Mutating a minibinder against a Streptomyces subtilase-type protease inhibitor

The target is a subtilase-type protease inhibitor from Streptomyces: MPTPSRVLSAAVMAAGILATTHPADAATTRVSEVHAPTALVLSVGSGEHAATATVRRAVTLTCGPKPTGTHPAPRAACAELSAVEGRFAALVDESPGVQCTMEWDPVVVSVSGVREGRHVAWSATFDNPCWKNATLADSVLLTF

The starting binder has this sequence: QSEKEQIEILIFKIYRIKQQNPKLKMSIEFKRDMYEAMENDDLEKIKKFLKELIEMVEKEKAAQ

Structure prediction before any mutation:
Amino acid sequence: MPTPSRVLSAAVMAAGILATTHPADAATTRVSEVHAPTALVLSVGSGEHAATATVRRAVTLTCGPKPTGTHPAPRAACAELSAVEGRFAALVDESPGVQCTMEWDPVVVSVSGVREGRHVAWSATFDNPCWKNATLADSVLLTF
Amino acid sequence: QSEKEQIEILIFKIYRIKQQNPKLKMSIEFKRDMYEAMENDDLEKIKKFLKELIEMVEKEKAAQ
Repeated sequence: MPTPSRVLSAAVMAAGILATTHPADAATTRVSEVHAPTALVLSVGSGEHAATATVRRAVTLTCGPKPTGTHPAPRAACAELSAVEGRFAALVDESPGVQCTMEWDPVVVSVSGVREGRHVAWSATFDNPCWKNATLADSVLLTF
Repeated sequence: QSEKEQIEILIFKIYRIKQQNPKLKMSIEFKRDMYEAMENDDLEKIKKFLKELIEMVEKEKAAQ
């Protein structure tokens, strides 16, 4: 029986870190402000589709006002996300040279949440873990 | 040439097409059915998938 990732518990600890940097501006910034938030949940799971896969790992990423979350490299992940303007398909390396077995053991990587105030739902399914790792090797955002 | 040997040759050709064309777009369903045909040693389906892959590659090259 696969154990679900406990990454969501770590996300609570990351939120506590954000609280430590704010007290100096409390009097000037308490009003409700409309910002274009970026807050994502990224996951990798076993299965063919994001909706039905068994999630093996999940991380959170928030890109403003300060990159944070349980993603192993929030600053670099947010920079990459900005550089591709939220086009996750651009992060899938389609270069030649992949050496993988011909096994069907599907892995799905998914992203959901909001980016700059708009809903995000994206996923990609790879033939097996080798194909996923090789295809995503150059993406900081999608490697976690 | 035995059927087993022919199947192995066709599977190797499919592997090489995937390796040489990493940008080739294949649906999840297409891939699942192709791998199933390989698992079942279904020679006729494997031939069909190889032909379809070659056509996809030719179509992708023409669109570039």

Every structure and binding outcome here is a computed prediction, with no experimental measurement behind it.

What does P22A+K23S+N40D do to the starting design, our first reference? The binder's loop residues Pro22 and Lys23 rest on the target's Glu94, Pro22 also meets Pro96, and Asn40 has no lasting contact. The modelled interaction gets weaker, with no reliable placement on the target. Trimming the loop side chains may cost packing, though the three mutations cannot be separated.

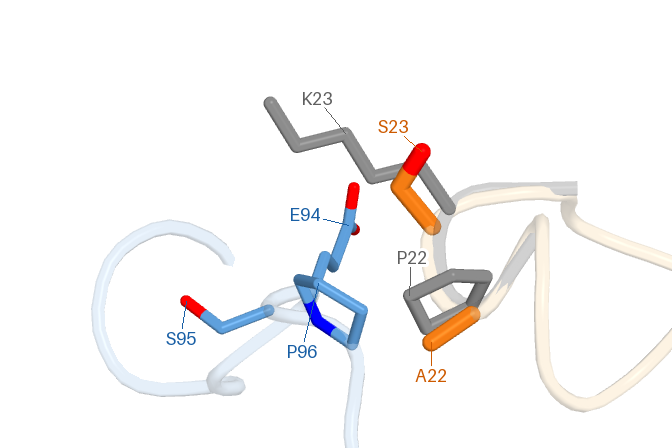
P22A and K23S overlaid on the reference pose near Glu94, Ser95 and Pro96, with old side chains gray, new ones orange and target residues blue. These views use one predicted model apiece and draw its polar contacts as dashes; only those that persist from model to model count as bonds in the text.

How does R32N fare? Arg32, on the binder's second helix, forms a salt bridge with the target's Glu48 and lies against Trp104. This mutation is predicted to diminish binding. The pose becomes uncertain, probably because short, neutral asparagine cannot replace arginine's reach and charge.

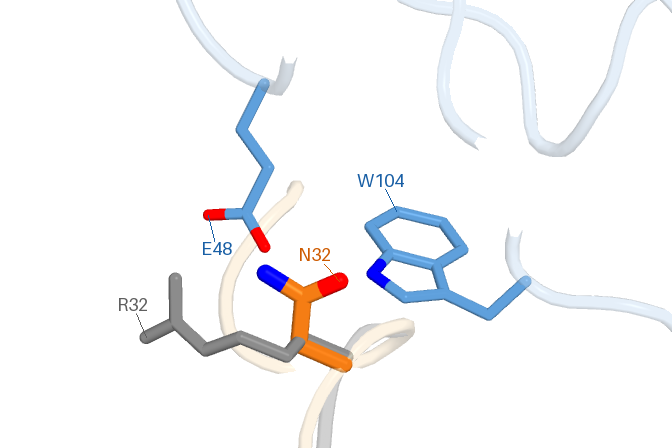
R32N overlaid on the reference pose beside the target's Glu48 and Trp104.

What about E29G+K31R+R32E, all on that helix? Glu29 grazes the target's His49, Lys31 packs on Trp104 and pairs with Asp127, and Arg32 pairs with Glu48. Predicted binding falls, and no dependable pose emerges. Glutamate at 32 could repel Glu48, while glycine may loosen the helix.

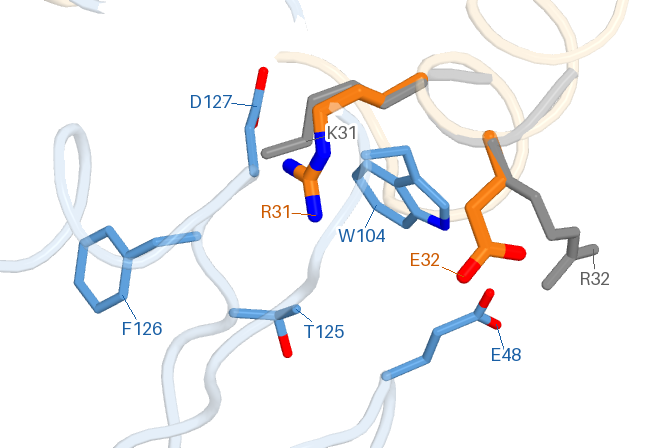
K31R and R32E overlaid on the reference pose near the target's Glu48, Trp104 and Asp127.

Where does K23R+K31D+Y35M lead? Lys23 touches the target's Glu94, and Lys31 pairs with Asp127. The binder's Tyr35 covers Met102, Glu103 and Trp104 and hydrogen bonds to Asp127. The modelled interaction weakens, leaving the binder's position unclear. Plausibly, Asp127 suffers from losing both partners and facing another acid.

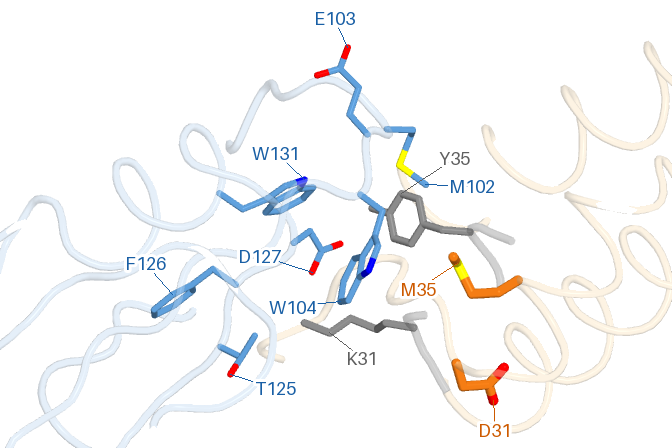
Y35M and K31D overlaid on the reference pose around the target's Met102, Trp104 and Asp127.

How does the first helix respond to Y15W+K18M+Q19N? Tyr15 and Lys18 lean on the target's Met102, and Lys18 also meets Trp131 and pairs with Asp127. Gln19 skims Gly97, Val98 and Gln99. The set is predicted to diminish binding and yields no trustworthy pose. One candidate cause is that uncharged methionine cannot form the salt bridge.

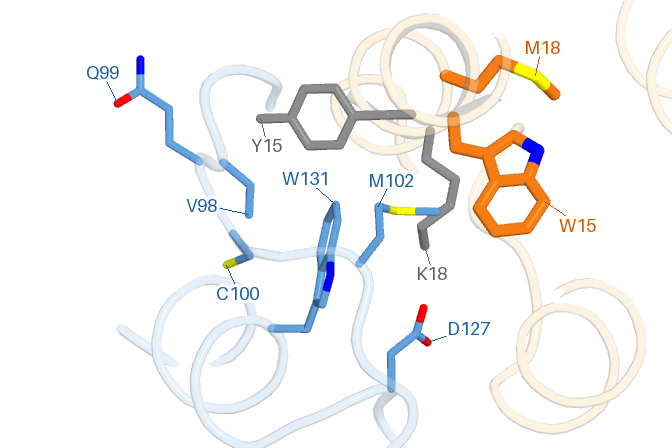
K18M and Y15W overlaid on the reference pose near the target's Met102, Asp127 and Trp131.

What does K23S do alone? The binder's Lys23 lies against the target's Glu94. The modelled interaction gets weaker, and the docking is uncertain. A long, positive side chain may suit this acidic loop better than serine, which could also account for the first trial.

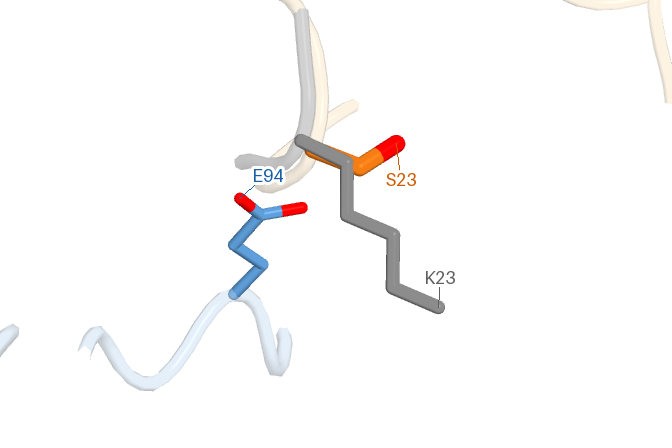
K23S overlaid on the reference pose next to the target's Glu94.

What comes of I14Y+K18R+K31E? The binder's Ile14 only brushes the target's Met102, while Lys18 and Lys31 both form salt bridges with Asp127. Predicted binding drops, without a settled pose. Arginine preserves the charge at 18, so the reversal at 31 or the bulk at 14 seems the likelier cause.

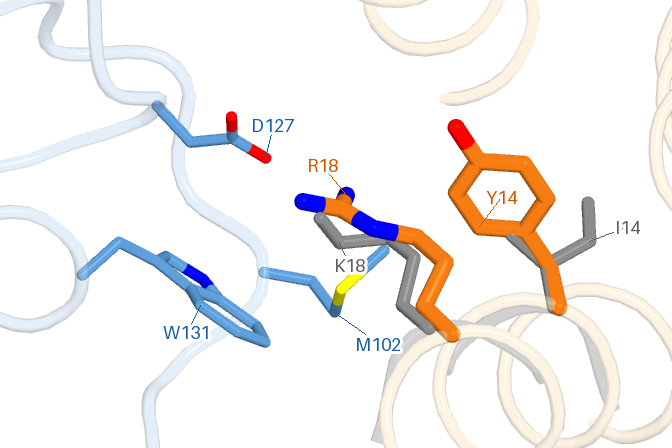
K18R and I14Y overlaid on the reference pose near the target's Met102, Asp127 and Trp131.

How about I28T+K31E+Y35E? The binder's Ile28 nestles among the target's Glu48, His49, Trp104 and Thr125, and Lys31 and Tyr35 both engage Trp104 and Asp127. These mutations are predicted to diminish binding. No convincing complex forms, perhaps because they strip hydrophobic cover from Trp104 and crowd Asp127 with negative charge.

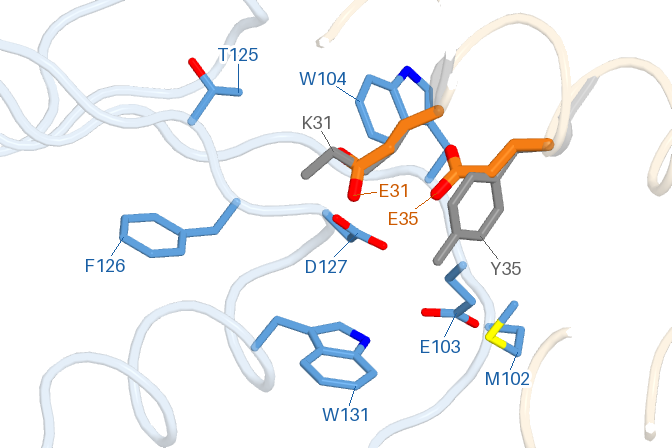
Y35E and K31E overlaid on the reference pose around the target's Trp104 and Asp127.

What follows from K18I+K23R+Y35G? Lys23 meets the target's Glu94, while Lys18 and Tyr35 both contact Met102 and Asp127. The modelled interaction is weaker and the pose unresolved. Neither isoleucine nor glycine has a side chain that can bond to Asp127, and losing the tyrosine ring probably leaves a gap.

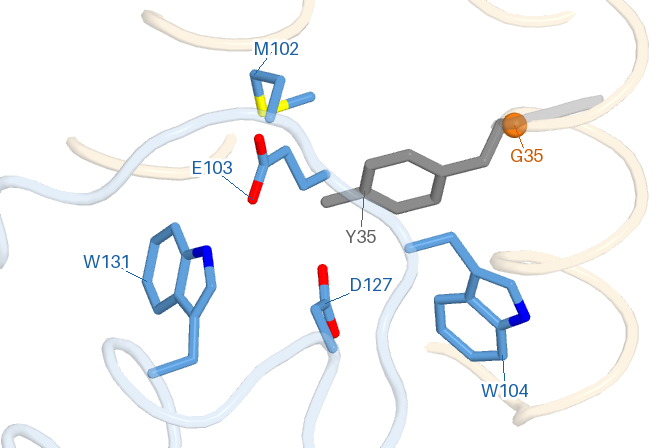
Y35G overlaid on the reference pose by the target's Met102, Glu103, Trp104 and Asp127.

What happens with Y15W+K18R+I54E? Tyr15 packs on the target's Met102, Lys18 touches Met102, Trp131 and Asp127, and Ile54, on the third helix, makes no regular contact. The combination is predicted to boost binding and becomes the reference. Trp15 keeps Met102, adds Gln99 and hydrogen bonds to the backbone of Cys100. Arg18 gives up Met102 but retains Trp131 and the Asp127 salt bridge, while Glu54 stays off the interface. The larger ring's reach may help, but no mutation is isolated, and both Y15W and K18R have appeared in losing sets.

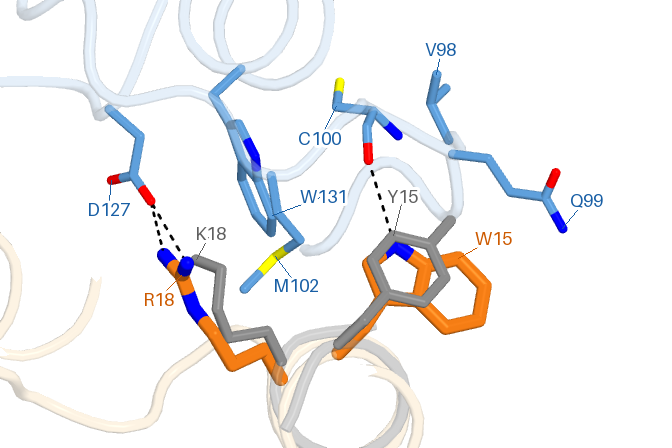
K18R and Y15W beside the target's Gln99, Cys100, Met102, Asp127 and Trp131.

How does this reference take P22A+E29Y+Y35F? Pro22 now rests on the target's Ser95, Glu29 grazes His49, and Tyr35 still hydrogen bonds to Asp127. The modelled interaction gets much weaker, with no reliable pose. Phenylalanine keeps the ring but lacks the hydroxyl, so that bond may matter, though either other mutation could contribute.

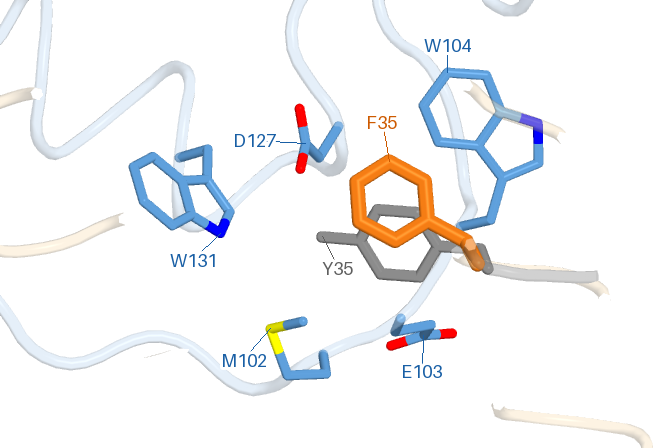
Y35F overlaid on the reference pose near the target's Met102, Trp104 and Asp127.

And E29K by itself? The binder's Glu29 has only a glancing contact with the target's His49. The swap is predicted to diminish binding and leaves the placement in doubt. So faint a contact does not explain the loss.

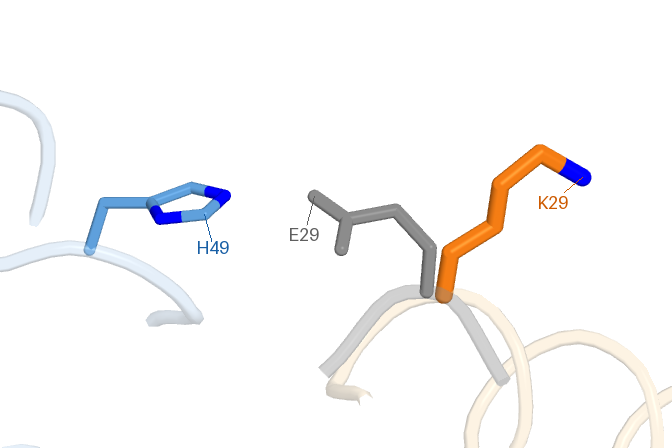
E29K next to the target's His49.

What is the effect of K31R+Y35D+M38L? On the second helix, Lys31 and Tyr35 share the target's Trp104 and Asp127, and Met38 packs on Met102. Predicted binding falls sharply, and no credible pose is found. Aspartate at 35 is the most drastic change and a natural suspect, since it removes the ring and brings an acid close to Asp127.

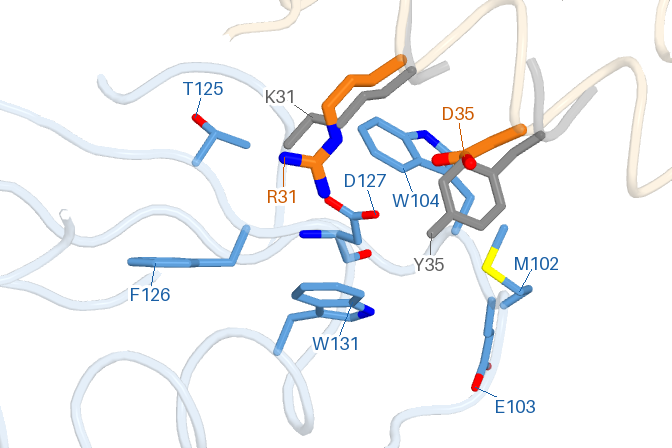
Y35D and K31R overlaid on the reference pose around the target's Met102, Trp104 and Asp127.

What does Q1M+Q19N+K31R bring? Gln1 has no stable contact, Gln19 skims the target's Gly97, Val98 and Trp131, and Lys31 engages Trp104 and Asp127. The modelled interaction gets much stronger, making this the reference. Arg31 keeps both partners and adds a hydrogen bond to the backbone of Thr125. Asn19 packs on Val98 and bonds to its backbone, while Met1 remains uninvolved. Either new bond could drive the gain. The earlier losses with K31R or Q19N may reflect accompanying mutations at 32, 35 or 18.

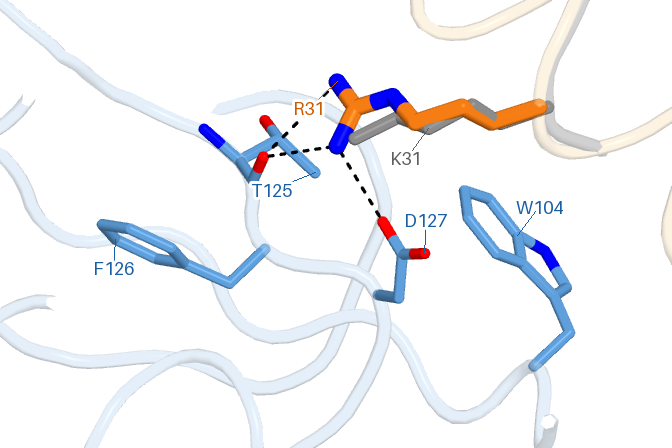
K31R beside the target's Trp104, Thr125, Phe126 and Asp127.

Where does N19D+R31N+Y35K take the design? Asn19 bonds to the target's Val98 backbone, Arg31 to Thr125 and Asp127, and Tyr35 to Asp127. The trio is predicted to diminish binding greatly, and the binder has no clear position. Lysine offers Asp127 a positive charge, but apparently cannot make up for the arginine, the aromatic ring and the change at 19.

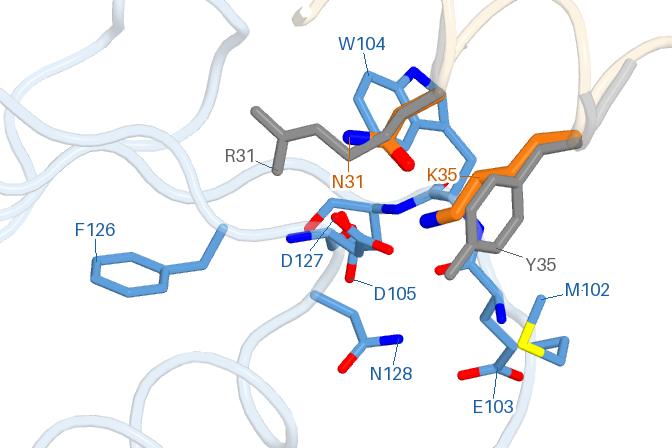
Y35K and R31N overlaid on the reference pose near the target's Met102, Trp104 and Asp127.

How does M38V play out? The binder's Met38 lies against the target's Met102. This mutation is predicted to boost binding and is carried forward. Val38 still touches Met102, and the binder's Ile11 joins it. Trp15 leaves Met102 to pack on Gly97 and bond to the Val98 backbone, while Asn19 loses Val98. The compact side chain may let the first helix settle differently.

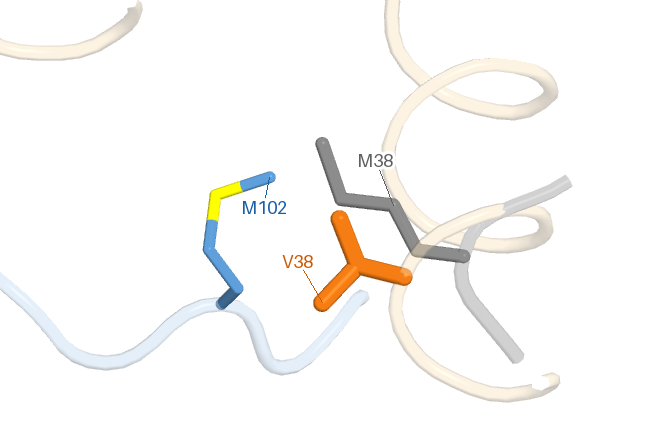
M38V against the target's Met102.

What does N19V change? In the current reference, Asn19 packs on the target's Ser95, bonds to it through its own backbone, and also bonds to the Gly97 backbone. The modelled interaction gets stronger, and this becomes the reference. Val19 keeps the backbone bond to Ser95 and packs on Pro96. The binder's Pro22 and Lys23 gain Asp93, while Trp15 loses Gly97 and Met34 loses Met102. A small nonpolar group against proline, together with the shifted loop contacts, may outweigh the lost hydrogen bond.

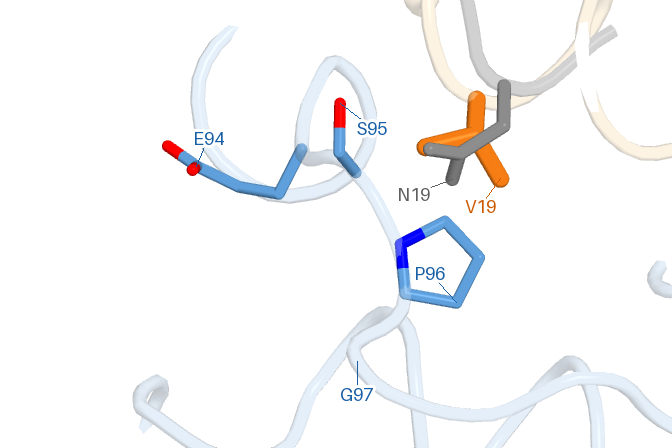
N19V by the target's Glu94, Ser95, Pro96 and Gly97.

That design is the best overall, with a confidently modelled interface and far stronger predicted binding than the start. It carries Q1M+Y15W+K18R+Q19V+K31R+M38V+I54E: MSEKEQIEILIFKIWRIRVQNPKLKMSIEFRRDMYEAVENDDLEKIKKFLKELEEMVEKEKAAQ

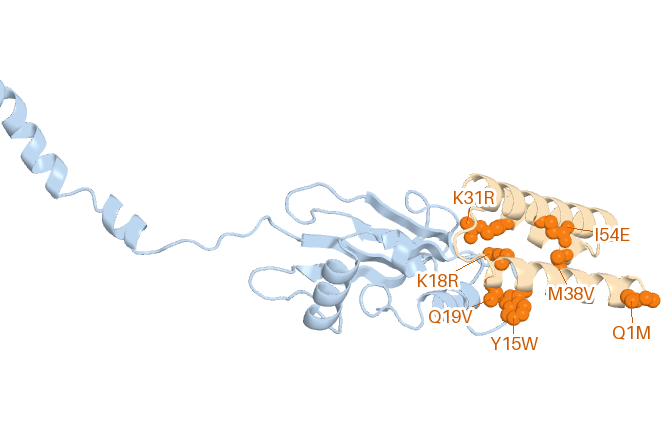
The final complex, with the target pale blue, the binder pale orange and side chains that differ from the start as orange spheres.

The predictions favor a binder that surrounds the target's Asp127 with positive charges and hydrogen bond donors while covering Trp104. The binder's Arg18, Arg31 and Tyr35 serve Asp127, and Tyr35 also bonds to Trp131. Ile28 supplies hydrophobic packing on Trp104, and Arg32 adds to it while pairing with Glu48. Around the target's Met102, the predictions favor branched nonpolar side chains, the binder's Ile11 and Val38. Along the target's loop from Asp93 to Gln99, the best design places a large aromatic donor at 15, a small hydrophobe at 19, proline at 22 and lysines at 23 and 25, the latter paired with Asp93.

The predictions argue against acids at binder positions 31, 32 and 35, an uncharged residue at 18, and replacing Tyr35, although this evidence comes from combined mutations. The clearest warnings are the single mutations R32N, K23S and E29K, each predicted to diminish binding on its own.